# Supplementary Note: Stepwise Substitutions in a Minibinder Against a Bacterial YugN Family Protein

The target was a YugN family protein from Bacillaceae, and the binder was a 63-residue minibinder.

Target sequence: MKIEGTNLEGKQLTLIDLDHVMEQLGFVRWAWDYKRATYDYKFEDHKSGHTFYLRVPAVCLKGEIQDEPNESVLELAEPYIGRHLHPHGFDYEFKFPSTILDNAKRKLDSLERQINHLVEA

Starting binder sequence: MSREERILEAYAEFAKEEIRRARRLSRESDDEDEREFLFDELEHYQSEYSYVREILKFLERNQ

Here is the predicted structure of the unmutated complex.
């Protein structure tokens, strides 16, 4: 499920800054290659027993993504959320609880604020 | 180390090598459809590696 109404799409920053901000907010750099990466944030809903992942994709515009953070420049793409399917896979068409969606939007707002702070500094 | 742990360690190494292979091939590819396939493969083996590592961590704590 795409999460609309965020101001993250199109923001650009170095891999060093992105990895740092993402880590501070509890995201993990998940799948990556030299041209793109996905950052994941895990939500565990103990009431339903479901696990959800908030995913923020990024595309490398300059340089290359490496295991070690570097001066490559990445551009954020539109975030999305999925339900983790046991043992593997994701359901992006699930009817997500409003509390999970609200928490995801708040997390994305925090991310936007931290990125804006770095750009203005 | 038990036989089960050795099998899981071997699979974790295989998954890690598949991630590296997919990453290398994607870098060398000029075909966008191929790069998309390779990224899906990479994510698949990333999930496999993570899953197996969690199992190994559990087994080590319960020895």
């Amino acid at each position: 499920m795409k999460i609309e109404g965020t101001n993250l799409e199109g923001k650009q920053l170095t891999l060093i800054d992105l990895d740092h901000v993402m880590e501070q907010l509890g995201f993990v750099r998940w799948a990556w290659d030299y041209k793109r990466a996905t950052y994941d944030y895990k939500f565990e809903d103990h009431k339903s027993g479901h696990t959800f992942y908030l995913r923020v994709p990024a595309v490398c515009l300059k340089g290359e993504i490496q295991d070690e953070p570097n001066e490559s420049v990445l551009e954020l793409a539109e975030p999305y959320i999925g339900r983790h399917l046991h043992p593997h896979g994701f359901d992006y068409e699930f009817k997500f609880p409003s509390t999970i969606l609200d928490n995801a939007k708040r997390k994305l707002d925090s991310l936007e604020r931290q990125i804006n702070h770095l750009v203005e500094a | 180390m038990s036989r089960e742990e050795r099998i899981l360690e071997a699979y974790a190494e295989f998954a890690k090598e598949e991630i590296r292979r997919a990453r290398r091939l994607s870098r060398e590819s000029d075909d966008e459809d191929e790069r998309e396939f390779l990224f899906d493969e990479l994510e698949h083996y990333q999930s496999e590696y993570s899953y197996v590592r969690e199992i190994l961590k559990f087994l080590e704590r319960n020895q």

All structures, contacts and outcomes described here were computed by a model; none was measured in an experiment.

## Step 1: F39Y + Q46A

F39Y + Q46A was predicted to yield a binder that gripped the target far less firmly than the parent sequence, which was kept. Both residues sat on the binder's helix 2. Phe39 had packed against the target's Ala31, Trp32, Asp33 and Arg36, and Gln46 against its Trp30. The variant had no reliable modelled placement, so its new contacts could not be read. The added hydroxyl of Tyr and the shorter Ala may each have disturbed the packing.

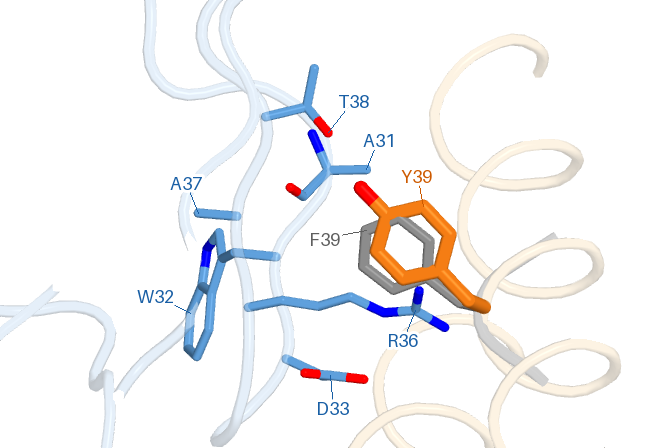
F39Y laid onto the parent pose, with the old side chain gray, the new one orange and target residues including Trp32, Asp33 and Arg36 blue. The close-ups each come from a single predicted structure, whose polar contacts are dashed; the text counts only contacts that most of the models share.

## Step 2: E28K + Y51F

Within the binder, the E28K + Y51F change was predicted to leave affinity for the target about the same, and it was not carried forward. Glu28 on helix 1 and Tyr51 on helix 2 had no steady contact with the target, and neither did Lys28 or Phe51. Substitutions away from the working contacts would be expected to matter little, even when one reversed a charge.

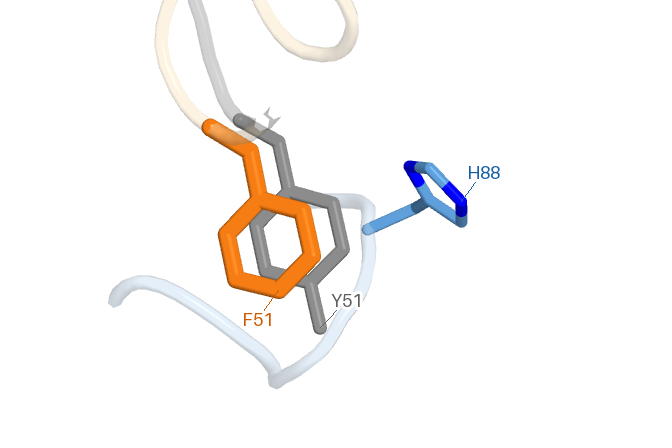
Y51F, shown near the target's His88.

## Step 3: R27W + F39K + E43K

Per the model, R27W + F39K + E43K probably lowered affinity for the target by a large margin, and the parent sequence stood. On helix 1, Arg27 had packed on the target's Tyr34 and formed a salt bridge with its Glu64. On helix 2, Glu43 had packed on Ala31 and paired with the target's Arg55, while Phe39 had covered Ala31 through Asp33 and Arg36. No dependable pose was obtained. A likely contributor was charge: Trp27 could not pair with Glu64, and both new lysines lay near target arginines.

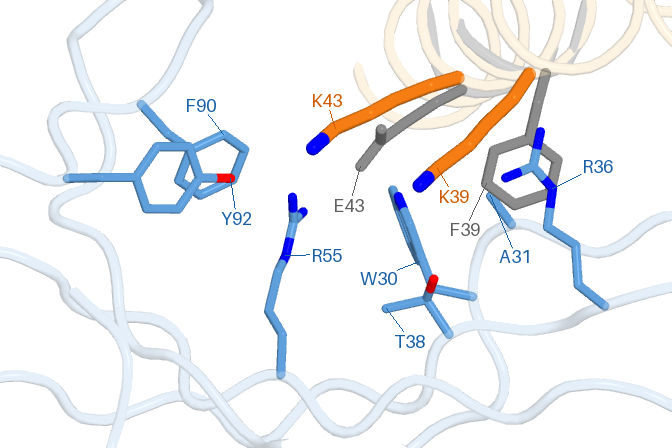
F39K and E43K laid onto the parent pose, with target residues including Ala31, Arg36 and Arg55.

## Step 4: R23Q + R27Q + R35H

Once R23Q + R27Q + R35H was introduced, the binder became a much weaker binder by prediction, and the parent sequence was retained. Arg23 on helix 1 had hydrogen-bonded through its side chain to the backbone of the target's Trp32 and packed on Trp32, Asp33 and Tyr34. Arg27 had bridged to Glu64. Arg35, on helix 2, had touched the target's Arg36 only through its own backbone. The new pose was unreliable, but Gln is shorter than Arg and carries no charge, which plausibly cost the helix 1 contacts.

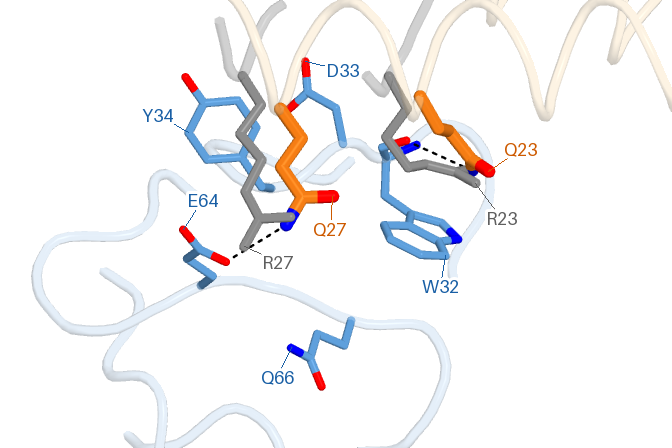
R23Q and R27Q, shown with target residues including Trp32, Tyr34 and Glu64.

## Step 5: R23F + F39N

R23F + F39N and predicted binding to the target. Direction: strongly downward. The parent sequence stayed in place. The substitutions put an aromatic ring where Arg23 had made its polar contact with the Trp32 backbone, and a small polar side chain where Phe39 had packed across the same stretch of the target. The placement was again too uncertain to read. Loss of the charged group at 23 and of the nonpolar surface at 39 are both reasonable explanations, and they were not separated.

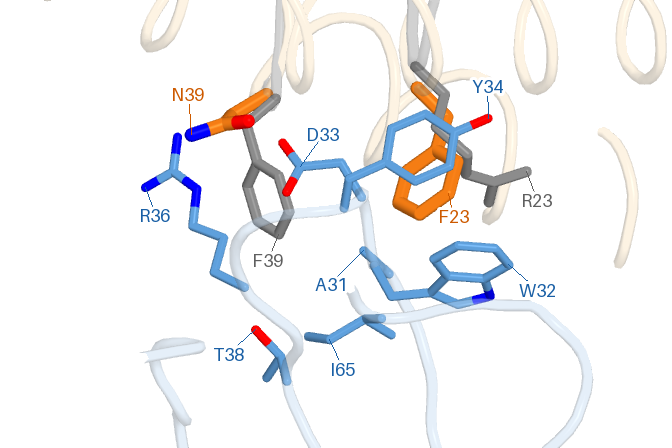
R23F and F39N laid onto the parent pose, with target residues including Trp32, Asp33 and Tyr34.

## Step 6: R24E + H44Y

R24E + H44Y was predicted to yield a binder that gripped the target more firmly than the parent sequence, and both substitutions were carried forward. Neither Arg24 on helix 1 nor His44 on helix 2 had held a steady target contact. Glu24 hydrogen-bonded to the target's Tyr34 and packed on it, while Tyr44 packed on the target's His88. Glu48, itself unchanged, now packed on His88 as well. New polar and aromatic contacts at formerly idle positions probably explained the gain, though the two shares are unknown.

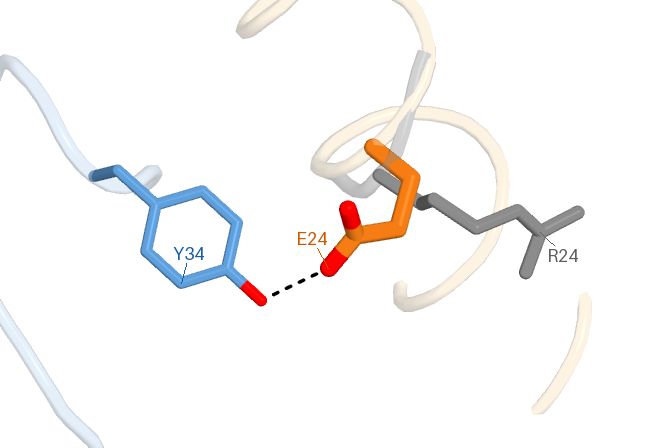
R24E, shown with the target's Tyr34.

## Step 7: R27P + E43R

Within the binder, the R27P + E43R change was predicted to decrease affinity for the target, and it was dropped. Pro27 still packed on the target's Tyr34, and its backbone hydrogen-bonded to the target's Lys35, but the salt bridge with Glu64 was gone. Arg43 sat close to the target's Arg55, where Glu43 had formed a salt bridge. Glu24 also lost its contacts with Tyr34. Giving up two opposite-charge pairings, one of them for a like-charge approach, was the likely cost.

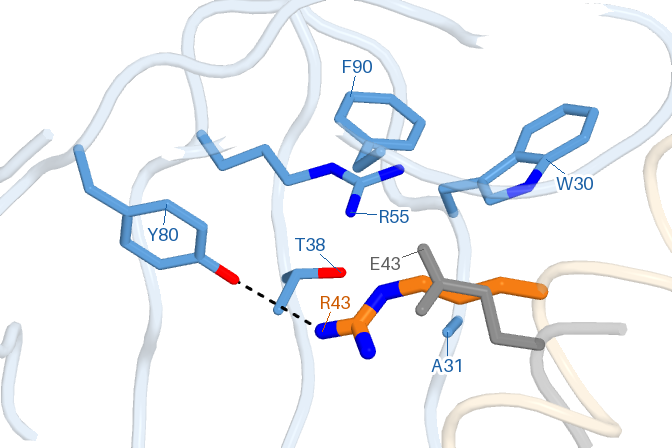
E43R, shown with target residues including Trp30, Ala31 and Arg55.

## Step 8: F39H + L42I + E43K

Per the model, F39H + L42I + E43K probably lowered affinity for the target greatly, and the parent sequence was unchanged. All three positions lay on helix 2, where Leu42 had packed on the target's Ala31 and Trp32 between the contacts of Phe39 and Glu43. No trustworthy pose emerged. His is smaller and more polar than Phe, and Lys43 brought positive charge toward the target's Arg55; either could have contributed. The part played by L42I could not be judged here.

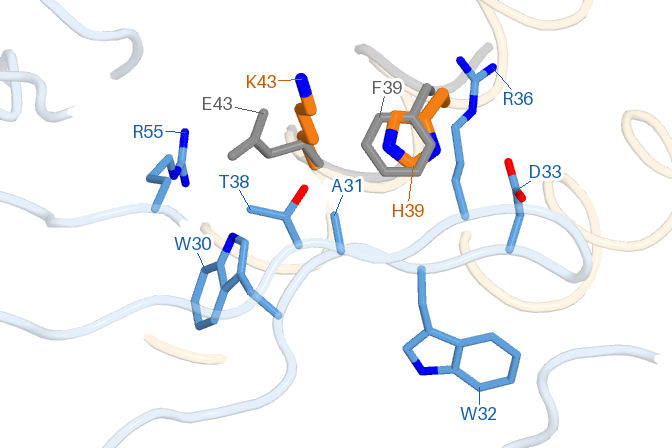
F39H and E43K, shown with target residues including Trp32, Arg36 and Arg55.

## Step 9: F37K + D40H + S50D

Once F37K + D40H + S50D was introduced, the binder became a tighter binder by prediction, and all three substitutions were carried forward. Positions 37 and 40 on helix 2 had no steady target contact before or after. Ser50, farther along that helix, had packed on the target's Trp30; Asp50 hydrogen-bonded to it instead. Glu43 lost its contacts with Ala31 and Arg55, so the gain came despite a loss. The new hydrogen bond is the clearest candidate reason, but S50D was not tested alone.

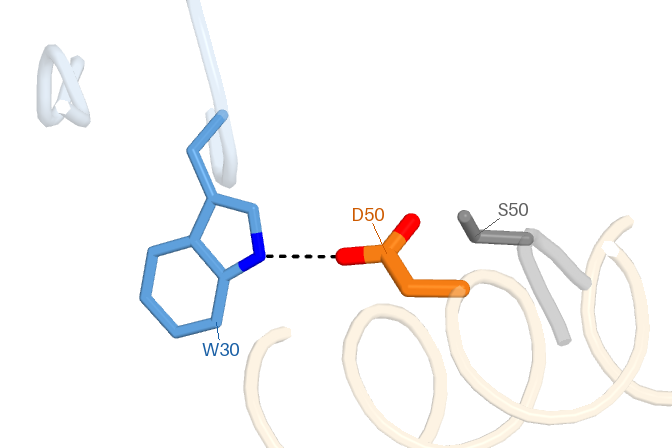
S50D, shown with the target's Trp30.

## Step 10: E24R + F39M + E48R

E24R + F39M + E48R and predicted binding to the target. Direction: downward. The parent sequence was kept. Arg24 lost the hydrogen bond and packing that Glu24 had made with the target's Tyr34. Met39 kept Asp33 and Arg36 but no longer packed on Ala31 or Trp32. Arg48 exchanged packing on His88 for a hydrogen bond to it. Met lacks the aromatic ring of Phe, which may explain the poorer cover over Trp32.

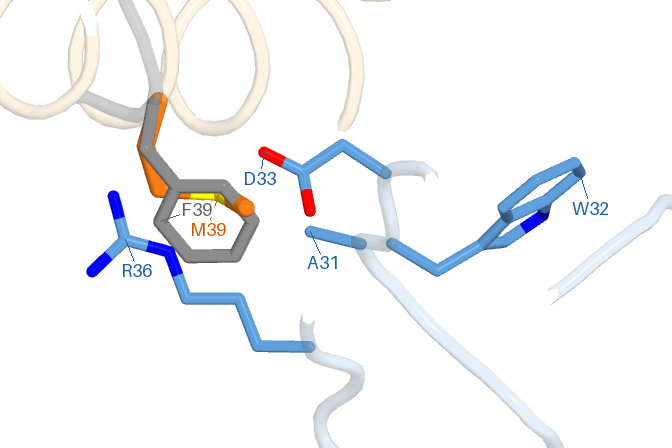
F39M, shown with the target's Ala31, Trp32, Asp33 and Arg36.

## Step 11: F39M + E48L + Y51L

F39M + E48L + Y51L was predicted to yield a binder that gripped the target far less firmly than the parent sequence, which remained in use. Met39 again lost Ala31 and Trp32. Leu48 let go of the target's His88, and Leu51 let go of His86, which Tyr51 had packed on in this parent. Replacing polar or aromatic side chains with Leu seemed to suit this histidine-rich edge poorly, although the three effects were not separated.

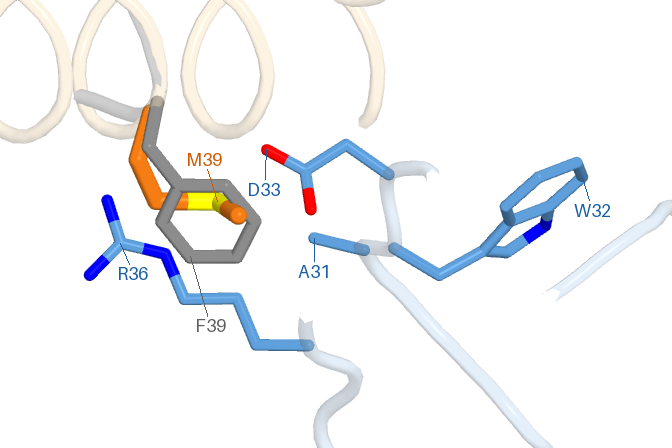
F39M in the second combination, shown with the target's Ala31, Trp32, Asp33 and Arg36.

## Step 12: L42I + S47D

Within the binder, the L42I + S47D change was predicted to increase affinity for the target, and both substitutions were carried forward. Ser47 on helix 2 had made only marginal contact with the target's Trp30. Asp47 hydrogen-bonded to His84, His88 and the backbone of Gly89, and packed on His88 and Phe90. Ile42 kept Ala31 but lost Trp32. An acidic group beside two histidines probably accounted for most of the gain, though no variant isolated it.

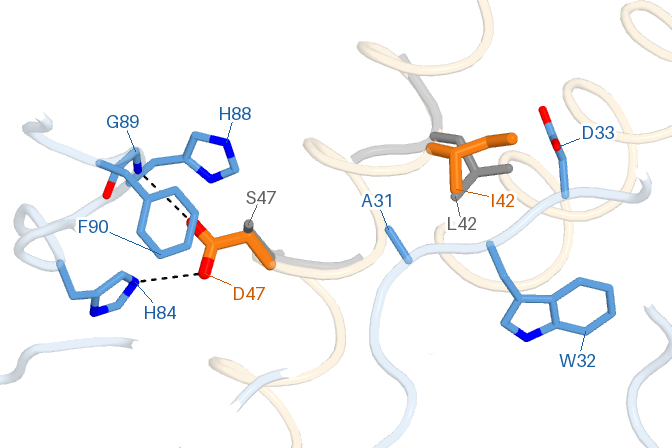
L42I and S47D, shown with target residues including Ala31, His84, His88 and Gly89.

## Step 13: R23M + E43F

Per the model, R23M + E43F probably lowered affinity for the target by a wide margin, and the parent sequence stood. Arg23 had still been bonded to the Trp32 backbone, and Glu43 had packed on the target's Trp30. The variant could not be placed with confidence. Met cannot replace the polar contact of Arg23, a plausible part of the loss; the effect of Phe43 remained unclear.

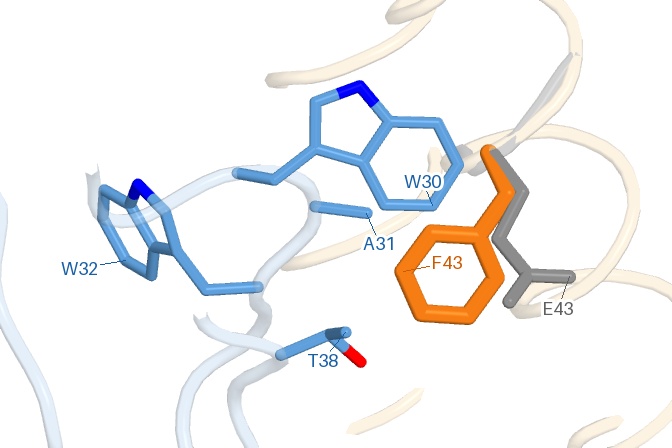
E43F laid onto the parent pose, with the target's Trp30, Ala31, Trp32 and Thr38.

## Step 14: R27Y + E43W

Once R27Y + E43W was introduced, the binder became a far weaker binder by prediction, and the parent sequence was retained. Tyr27 kept its packing on the target's Tyr34 and hydrogen-bonded to Glu64, but had no charge with which to form a salt bridge. Trp43 shifted from Trp30 to Ala31, Thr38 and Arg55. Elsewhere, Asp50 lost its hydrogen bond to Trp30 and Asp47 its packing on Phe90. The bulk of Trp43 may have disturbed its neighbors.

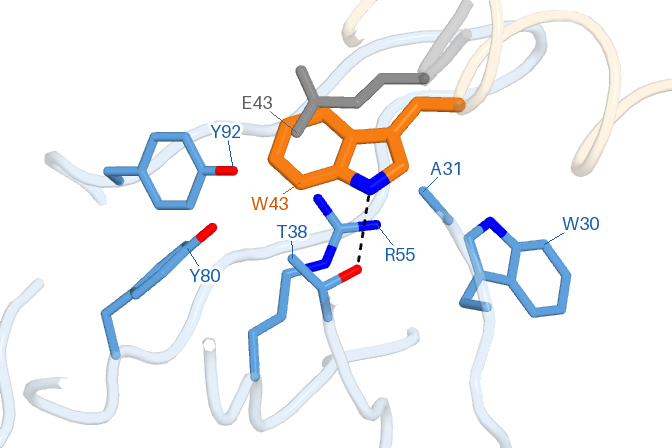
E43W, shown with target residues including Trp30, Ala31, Thr38 and Arg55.

## Step 15: E36D + D47E

E36D + D47E and predicted binding to the target. Direction: none to speak of. The substitutions were not carried forward. Asp36 on helix 2 kept the salt bridge with the target's Arg36, and Glu47 reproduced the contacts of Asp47 with His84, His88, Gly89 and Phe90. Both exchanges preserved negative charge, which was apparently more important than side-chain length.

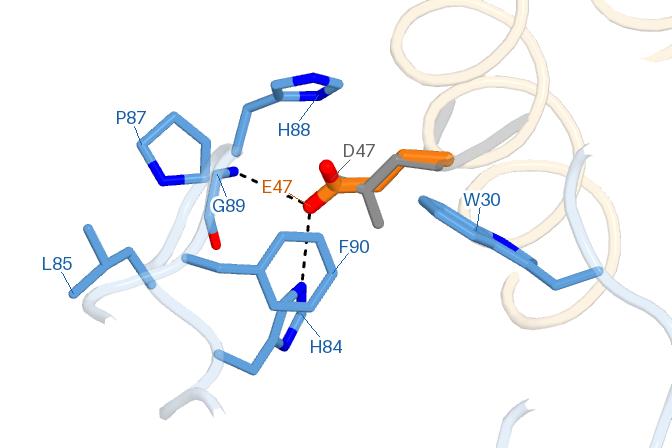
D47E, shown with target residues including His84, His88, Gly89 and Phe90.

## Step 16: R27M + D47H

R27M + D47H was predicted to yield a binder that gripped the target far less firmly than the parent sequence, which was kept. Met27 still packed on the target's Tyr34 but lost the salt bridge with Glu64. His47 packed on Trp30 and His88, without the hydrogen bonds Asp47 had made. Glu43 regained its salt bridge with Arg55, which evidently did not compensate. Loss of charge at both positions fits the result.

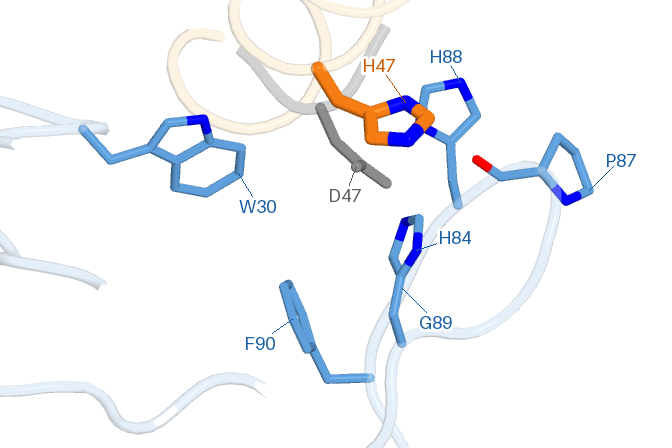
D47H, shown with target residues including Trp30, His84, His88 and Gly89.

## Step 17: R23W + E43Q

Within the binder, the R23W + E43Q change was predicted to decrease affinity for the target sharply, and it was dropped. Trp23 replaced the charged side chain that had reached the Trp32 backbone, and Gln43 removed the negative charge of Glu43. With no reliable pose, the contacts could not settle the cause. Exchanging a flexible, charged side chain for a bulky aromatic one was a plausible source of trouble.

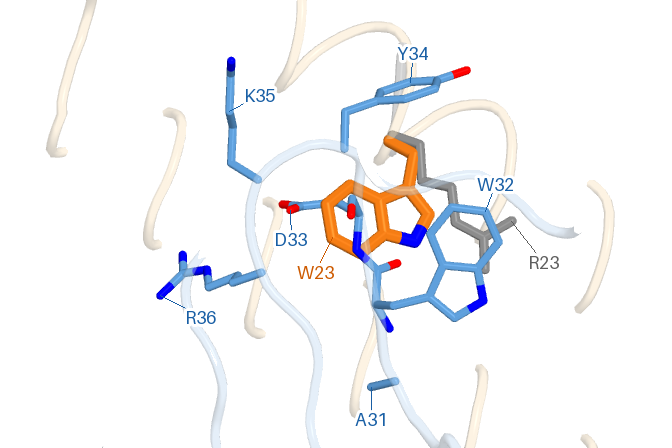
R23W laid onto the parent pose, with target residues including Trp32, Asp33 and Tyr34.

## Step 18: E43L + Q46E + E48S

Per the model, E43L + Q46E + E48S probably lowered affinity for the target severely, and the parent sequence was unchanged. Leu43 packed on Ala31 rather than Trp30, Glu46 kept Trp30 but lost Ala31, and Ser48 hardly reached His88, which Glu48 had both packed on and hydrogen-bonded. Asp47 also lost its bonds to His84 and the Gly89 backbone. The short, uncharged Ser was probably one contributor among several.

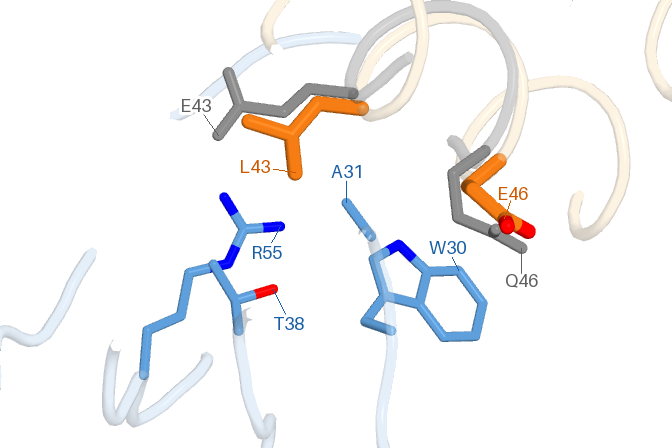
E43L and Q46E, shown with the target's Trp30, Ala31, Thr38 and Arg55.

## Step 19: E36Y + D47H

Once E36Y + D47H was introduced, the binder became a much weaker binder by prediction, and the substitutions were not carried forward. Tyr36 made little contact with the target's Arg36, losing the salt bridge. His47 retained hydrogen bonds to His84 and His88 but exchanged the Gly89 backbone for that of Pro87 and lost Phe90. Removing negative charge from both positions was the likeliest common cause.

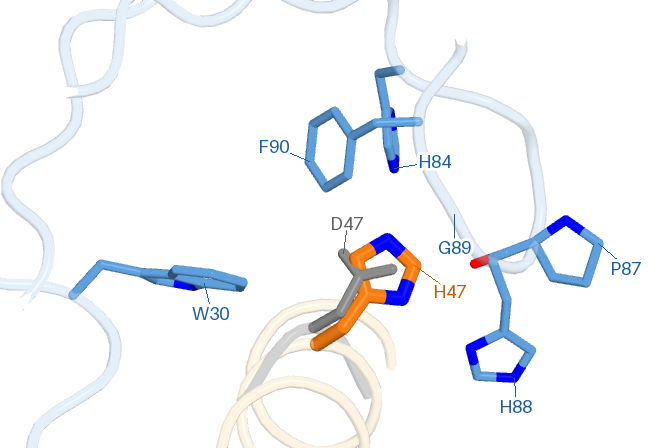
D47H in the second combination, shown with target residues including His84, Pro87, His88 and Gly89.

## Final Sequence

The best design overall was the sequence from step 12, predicted to bind far better than the start. It carried R24E, F37K, D40H, L42I, H44Y, S47D and S50D.

Final binder sequence: MSREERILEAYAEFAKEEIRRARELSRESDDEDEREKLFHEIEYYQDEYDYVREILKFLERNQ

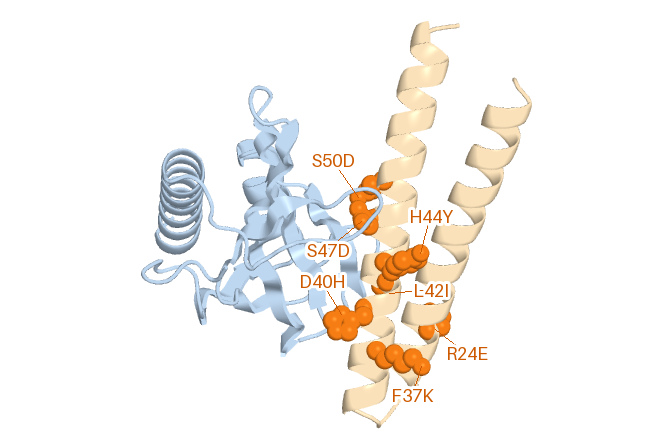
The whole final complex, with the target pale blue, the binder pale orange and side chains that differ from the start as orange spheres.

## What This Target Wants From a Binder

The predictions favored a helix 1 with Arg at 23 and 27. Arg23 served the Trp32 backbone and its surroundings, while Arg27 paired with Glu64. Every replacement tried at either position lacked the positive charge and accompanied a loss, always alongside other substitutions. Glu24 was favored for its contact with Tyr34.

On helix 2, Phe39 appeared to be the central packing residue over Ala31, Trp32, Asp33 and Arg36; Tyr, His, Asn, Lys and Met all appeared in weaker variants. An acidic residue at 36 suited the target's Arg36. Glu43 was also best left alone: basic, aromatic, amide and Leu replacements all coincided with losses, though the contacts did not fully show why. Leu and Ile both seemed workable at 42.

Toward His84, His88 and Gly89, the predictions favored acid at 47, where Asp and Glu were equivalent and His was not, with Glu48 and Tyr44 in support. Asp50 and Gln46 were favored against Trp30. The main things to avoid were basic side chains facing the target's arginines, loss of the charges at 23, 27, 36 and 47, and a smaller or more polar side chain at 39. Because most substitutions were tested together, these remain modelled tendencies rather than isolated effects.